# Side-chain replacements in a minibinder against a bacterial NIPSNAP domain-containing protein

The target was a bacterial NIPSNAP domain-containing protein.

Target sequence: MIVEQRTYTLRTGCVPDFVALVRDEGLAIQKPHLGSPLGYFTSESGTLNQVVHLWGYASAADRETRRAALAADPAWQGFAPRVLPLIERMESRILIPTEFSAIGGAGT

Starting binder sequence: QIPPERAVEIAERLARLYEAGEGEPEFSGEVAAELSNMAANLVKDSSPEIRSKVRSAILRLERVMRRLGDEVNARKLKAAADILS

All structures and effects described here were computed, and none was measured experimentally.

## p.Lys76Arg

The starting design served as the template. Binder Lys76, in helix 4, formed a salt bridge with target Glu64 and was replaced by arginine. Predicted binding was greatly reduced. The mutant could not be placed reliably on the target, so no contacts explained why a replacement that kept the charge fared so poorly.

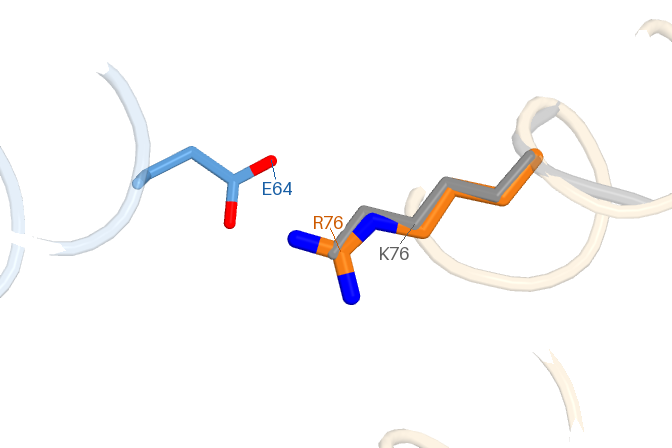
p.Lys76Arg near target Glu64, overlaid on the template's pose, with the old side chain in gray, the new one in orange and the target residue in blue. Dashes in these pictures mark polar contacts in a single prediction; a bond that most other predictions lack is treated as absent in the text.

## p.Ala39Val

Binder Ala39, in helix 2, grazed target Leu84 and was changed to valine. This was predicted to destabilize the complex severely. No dependable binding mode emerged. The site may have little room for a larger side chain.

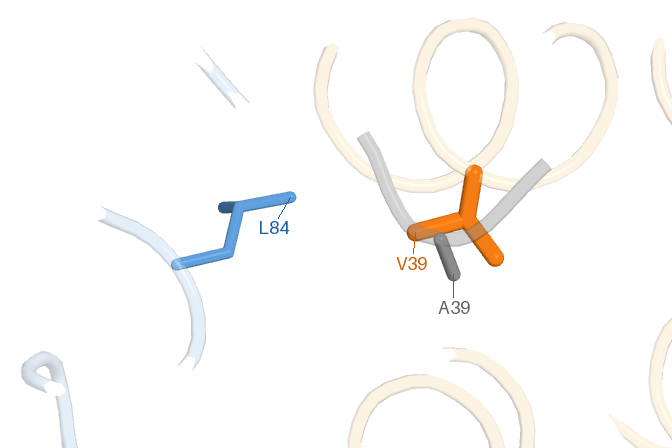
p.Ala39Val beside target Leu84.

## p.Asn41Glu + p.Lys76Arg

Glutamate replaced binder Asn41, which lay against target Gln77 and Pro81 from helix 2, and arginine again replaced Lys76, the partner of target Glu64. The result was a large predicted loss, with an uncertain binding geometry. Because p.Lys76Arg had been damaging alone, the effect of Glu41 could not be judged.

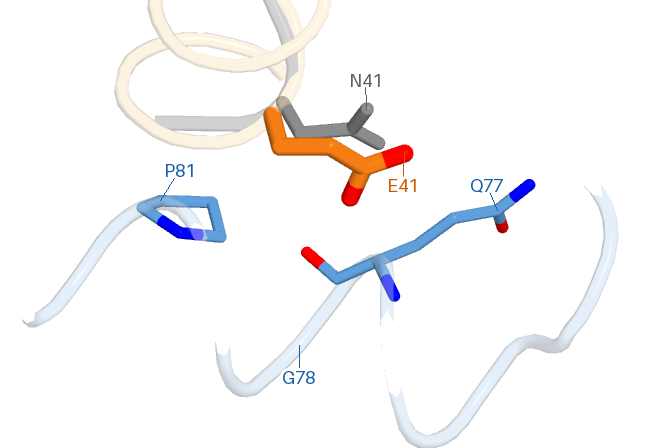
p.Asn41Glu overlaid on the template's pose, near target Gln77, Gly78 and Pro81.

## p.Glu26Trp + p.Met38Ile + p.Lys76Tyr

In the template, loop residue Glu26 held target Arg89 by a salt bridge and a backbone hydrogen bond, Met38 in helix 2 covered target Ala80 and Leu84, and Lys76 paired with target Glu64. Replacing them with tryptophan, isoleucine and tyrosine was predicted to diminish binding sharply. New contacts could not be assigned. Removing charges that complemented the target was one plausible cause.

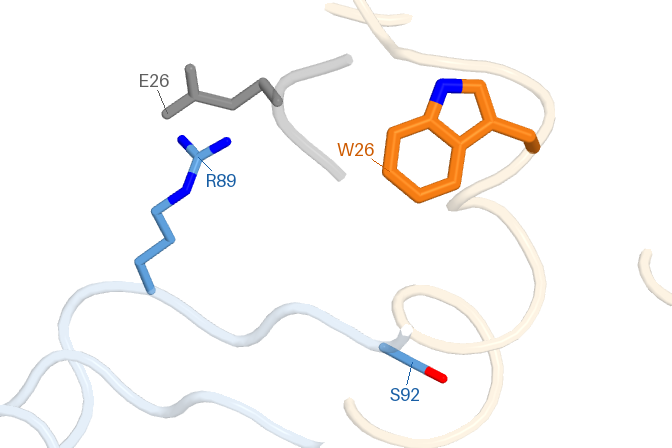
p.Glu26Trp overlaid on the template's pose, near target Arg89 and Ser92.

## p.Met38Leu + p.Leu42Tyr

This mutant altered binder helix 2, where Met38 rested on target Ala80 and Leu84, and Leu42 on target Pro81. Predicted binding was much reduced, and the binder's placement was unclear. Branched leucine and bulky tyrosine may have fitted this nonpolar surface poorly, although their effects were not separated.

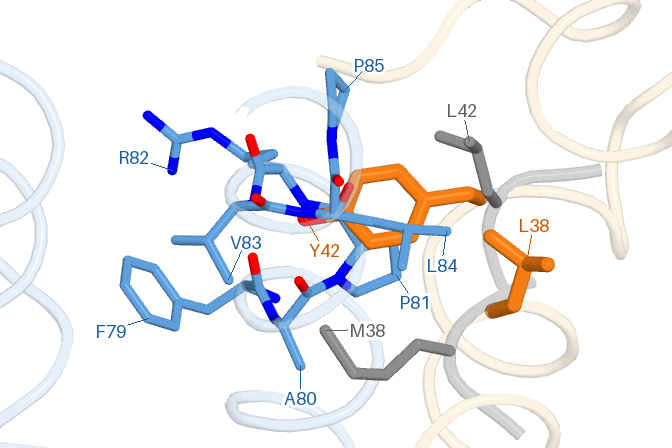
p.Met38Leu and p.Leu42Tyr overlaid on the template's pose, along target Phe79 to Pro85.

## p.Arg13Met + p.Ala39Leu

Methionine replaced binder Arg13 in helix 1, and leucine replaced Ala39. The old residues only brushed target Glu88 and Leu84, respectively. The pair was predicted to destabilize the complex greatly and yielded no trustworthy arrangement. Crowding at position 39 would agree with p.Ala39Val, but losing a positive charge near target Glu88 could also have mattered.

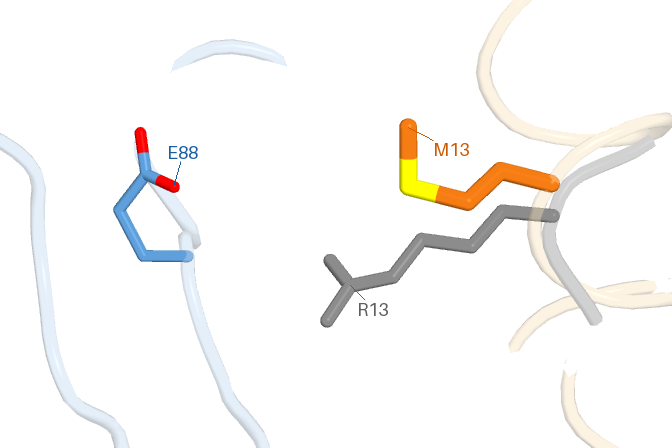
p.Arg13Met overlaid on the template's pose, beside target Glu88.

## p.Ile2Trp + p.Arg6His + p.Glu30Gln

Binder Ile2, in the N-terminal loop, contacted target Arg82 and Pro85. Binder Arg6, in helix 1, touched target Pro85, hydrogen-bonded to the Ile87 backbone and lay near the like-charged Arg11. Binder Glu30, in helix 2, formed a salt bridge with target Arg63, close to the acidic Glu4 and Glu64. Replacing all three gave a large predicted loss. The modelled complex was too uncertain to reveal the cause.

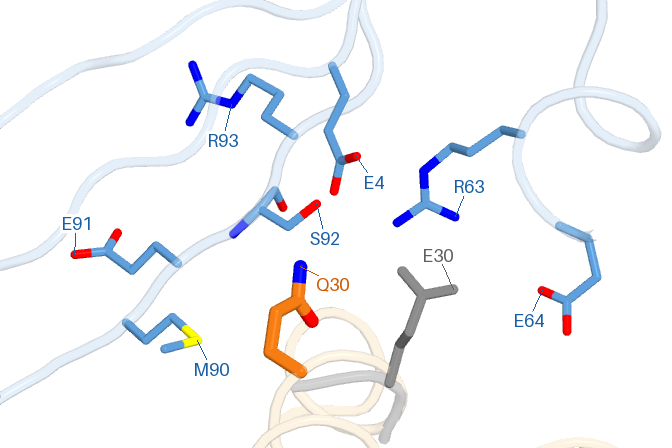
p.Glu30Gln overlaid on the template's pose, among target residues including Glu4, Arg63 and Glu64.

## p.Pro3Asp + p.Ile10Met

Binder Pro3 and Ile10, both in helix 1 and neither in steady contact with the target, became aspartate and methionine. Predicted binding was improved, and this mutant became the template.

Asp3 lightly touched target Pro85, and Met10 just reached target Leu84, Ile87 and Glu88. Elsewhere, binder Arg13 gained a hydrogen bond to the target Glu88 backbone, and binder Leu42 gained contact with target Pro85. The benefit may have come from a subtle reseating of the binder, but neither replacement could be credited from this mutant alone.

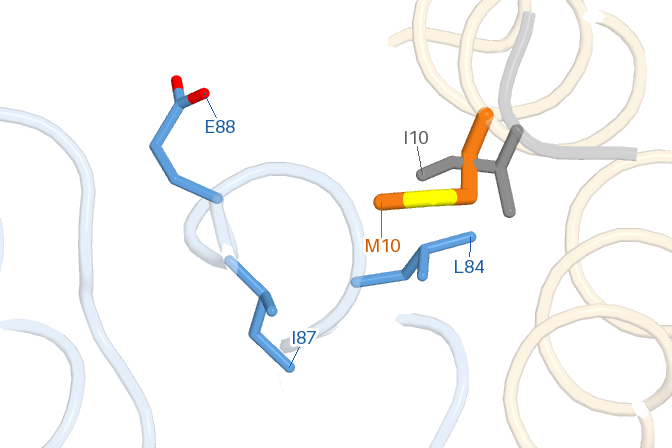
p.Ile10Met beside target Leu84, Ile87 and Glu88.

## p.Ile2Thr + p.Val31Asn + p.Asn41Tyr

In the new template, Ile2 had no persistent target contact, Val31 in helix 2 rested on target Met90, and Asn41 grazed target Gln77 and Pro81. The three replacements were predicted to boost binding and were carried forward.

Binder Asn31 kept the Met90 contact and added a hydrogen bond to target Ser92. Tyr41 lay against target Gln77 and Pro81 and hydrogen-bonded to the former, while Thr2 stayed unengaged. Binder Asp3 and Glu34 also settled against target Pro85 and Met90, respectively. Combining packing with hydrogen bonding probably helped, though individual contributions were unresolved.

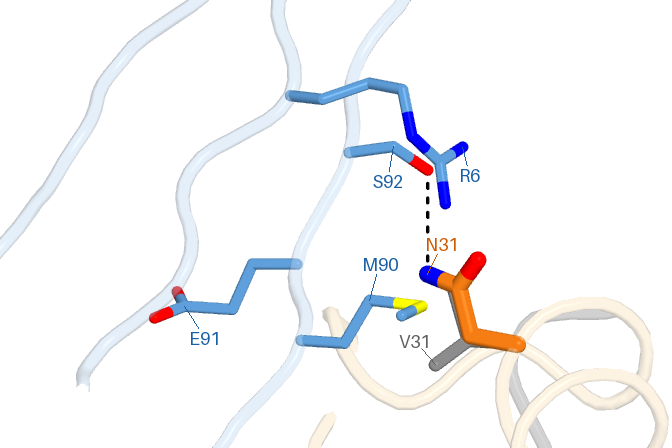
p.Val31Asn among target Arg6, Met90, Glu91 and Ser92.

## p.Asn31His + p.Glu34Phe + p.Ala39Leu

Three residues of binder helix 2 were enlarged. Asn31 had engaged target Met90 and Ser92, Glu34 had touched Met90 and formed salt bridges with target Arg6 and Arg67, and Ala39 had bordered target Leu84. The mutant was predicted to diminish binding greatly, and no reliable complex was obtained. Phenylalanine could not preserve the salt bridges, and the added bulk may have crowded the interface.

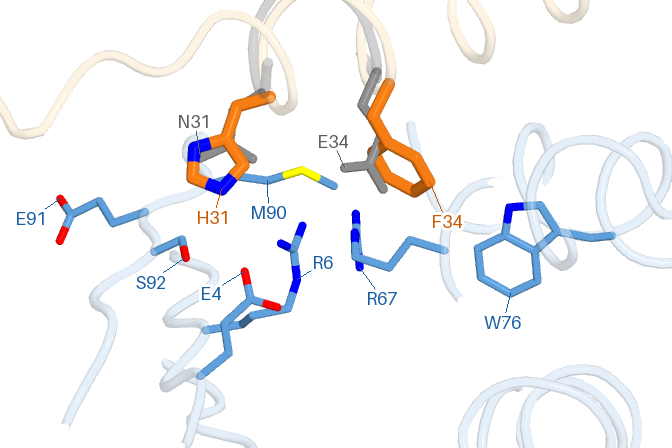
p.Glu34Phe and p.Asn31His among target residues including Arg6, Arg67, Met90 and Ser92.

## p.Asp3Phe + p.Arg6Leu

Hydrophobic residues replaced binder Asp3 and Arg6, which both contacted target Pro85. The arginine also lay against target Arg11 despite their like charges. A large predicted loss followed. Phe3 and Leu6 both still met Pro85, but the Arg11 contact was gone. Relieving the apparent repulsion thus brought no net benefit, perhaps because the charged residues helped to position the start of helix 1.

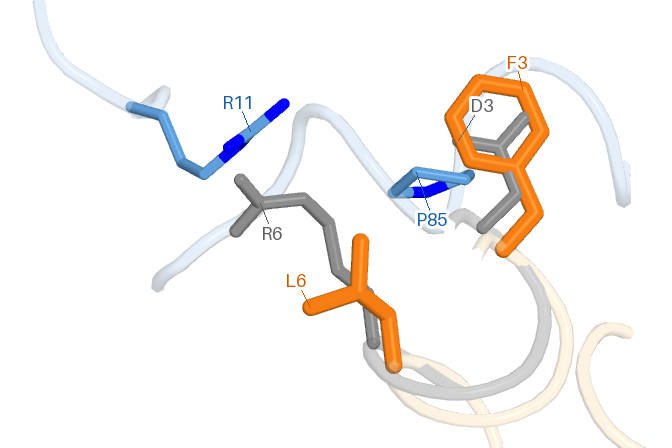
p.Arg6Leu and p.Asp3Phe beside target Arg11 and Pro85.

## p.Glu30Gln + p.Asn31Val + p.Ala39Ile

This mutant neutralized binder Glu30, the partner of target Arg63, and restored valine in place of Asn31, which contacted target Met90 and Ser92. It also enlarged Ala39 next to target Leu84. It was predicted to destabilize the complex strongly.

Gln30 touched and hydrogen-bonded to target Arg63 without a salt bridge, Val31 retained only target Met90, and Ile39 pressed against target Leu84. Binder Met10 also engaged Leu84, and binder Lys76 regained target Glu64. However, binder Arg6, Glu34 and Tyr41 lost their packing against target Arg11, Met90 and Pro81, respectively. The added contacts apparently did not offset weaker polar pairing and a shifted fit.

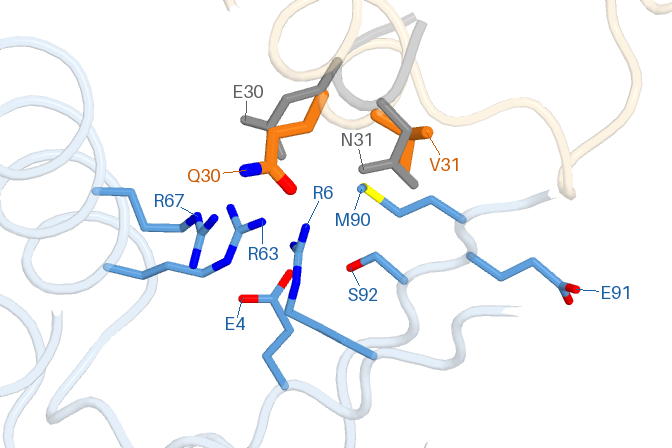
p.Asn31Val and p.Glu30Gln among target residues including Arg63, Met90 and Ser92.

## p.Glu30Leu + p.Glu34Tyr + p.Leu42Ser

In the template, Glu30 paired with target Arg63, Glu34 paired with target Arg6 and Arg67, and Leu42 covered target Pro81, Leu84 and Pro85. With all three replaced, predicted binding was sharply reduced.

Leu30 only skimmed target Arg63 and Glu64, and Ser42 scarcely reached target Pro81, against which binder Tyr41 no longer packed. Tyr34 contacted target Trp76 and Met90 and hydrogen-bonded to the tryptophan, while binder Lys76 paired with target Glu64. These gains were probably outweighed by the missing salt bridges to the arginines and the reduced nonpolar cover.

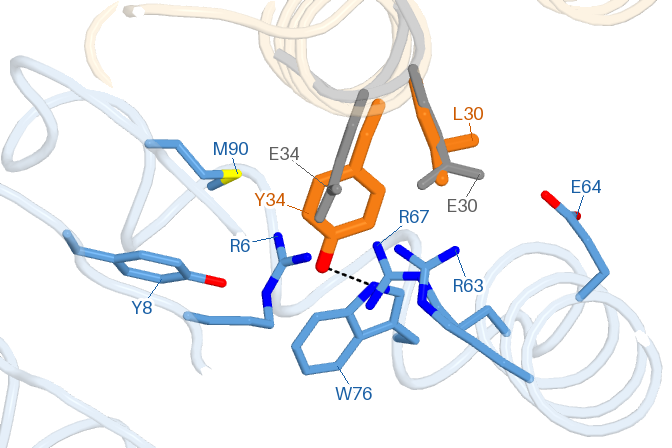
p.Glu34Tyr and p.Glu30Leu among target residues including Arg6, Arg63, Arg67 and Trp76.

## p.Asp3Pro + p.Asn31Val

Binder Asp3, against target Pro85, and Asn31, against target Met90 and Ser92, were returned to their starting identities. The predicted loss was large, and the binder had no well-defined placement. At least one of the two template residues therefore appeared important in this background.

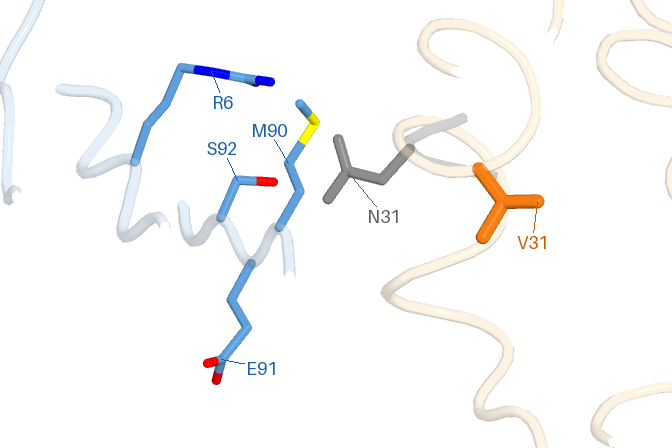
p.Asn31Val overlaid on the template's pose, near target Arg6, Met90, Glu91 and Ser92.

## p.Glu26His

Histidine replaced binder loop residue Glu26, which in this template rested against target Glu91. The replacement was predicted to diminish binding. His26 made no lasting target contact, and neighbouring binder Phe27 lost its contact with target Arg89. Glutamate may have helped to hold the loop near that positively charged strand residue.

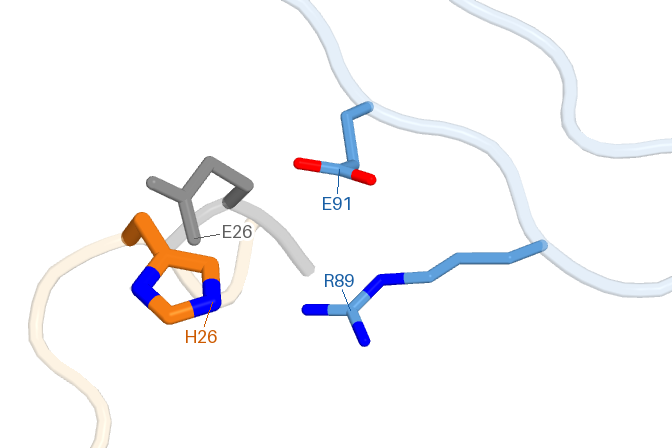
p.Glu26His near target Arg89 and Glu91.

## p.Val72Lys

Binder Val72, in helix 4, had no steady target contact and was changed to lysine. This was predicted to stabilize the complex, and the mutant became the template. Lys72 formed a salt bridge with target Glu64, the partner of binder Lys76 in the starting design. The long, positive side chain probably helped by reaching an acidic group that valine could not engage.

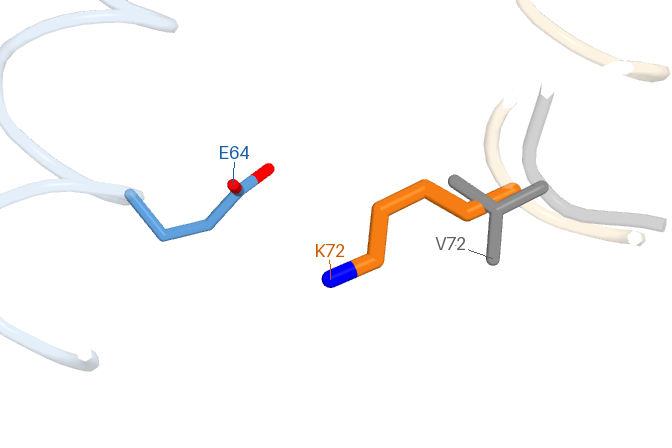
p.Val72Lys beside target Glu64.

## p.Met10Ile + p.Asn31Met

Binder Met10, in light contact with target Leu84, Ile87 and Glu88, reverted to isoleucine. Methionine replaced binder Asn31, which now rested on target Met90 and hydrogen-bonded to its backbone and to target Arg6 and Ser92. Predicted binding was reduced.

Ile10 lay against target Leu84, and Met31 contacted target Arg6, Met90, Glu91 and Ser92 without hydrogen bonds. Binder Arg6 gained a hydrogen bond to the target Ile87 backbone and a salt bridge with target Glu88, while binder Tyr41 lost its packing against target Pro81. The site around position 31 seemed to prefer a small amide to nonpolar bulk, although Ile10 may have contributed.

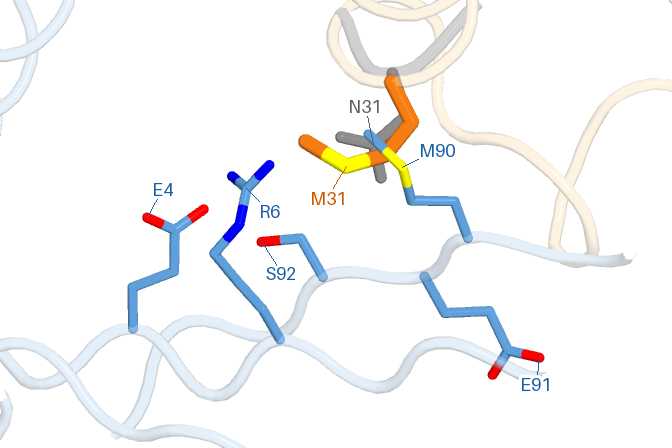
p.Asn31Met among target Glu4, Arg6, Met90, Glu91 and Ser92.

## Final design and target preferences

The best design carried p.Ile2Thr + p.Pro3Asp + p.Ile10Met + p.Val31Asn + p.Asn41Tyr + p.Val72Lys. Its interface was modelled with confidence, and predicted binding was greatly improved over the start.

Final binder sequence: QTDPERAVEMAERLARLYEAGEGEPEFSGENAAELSNMAAYLVKDSSPEIRSKVRSAILRLERVMRRLGDEKNARKLKAAADILS

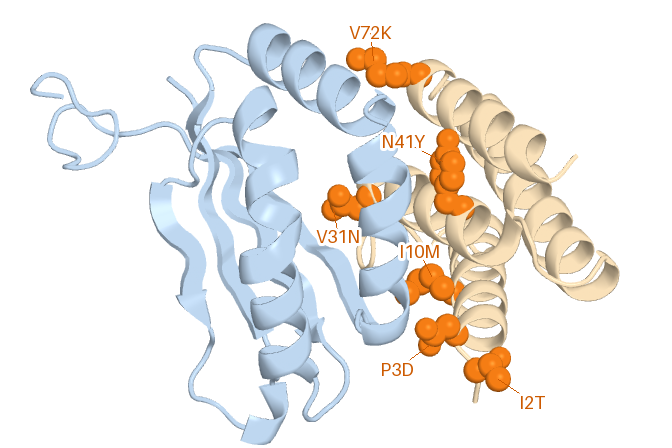
The final complex, with the target in pale blue, the binder in pale orange and side chains that differ from the start as orange spheres.

The predictions favored a binder whose helix 2 carried most of the interface. Its polar part used glutamate at position 30 for target Arg63, glutamate at 34 for target Arg6 and Arg67, and asparagine at 31 for hydrogen bonds to target Arg6, Ser92 and the Met90 backbone. Its nonpolar part set Leu35, Met38 and Leu42 against the surface around target Leu84, with binder Tyr41 on target Gln77 and Pro81.

Around this helix, the favored design had lysine at position 72 for target Glu64, and Glu26 and Phe27 against target Arg89. In helix 1 it kept Met10, with Asp3 and Arg6 against target Pro85 and Arg13 bonded to the target Glu88 backbone.

The predictions disfavored p.Ala39Val, p.Lys76Arg and p.Glu26His individually. Mutants that removed the acids at 30 or 34, made 31 nonpolar, put bulkier residues at 39, made 3 and 6 hydrophobic, or altered Met38 or Leu42 also showed predicted losses, although those replacements were assessed only in combination.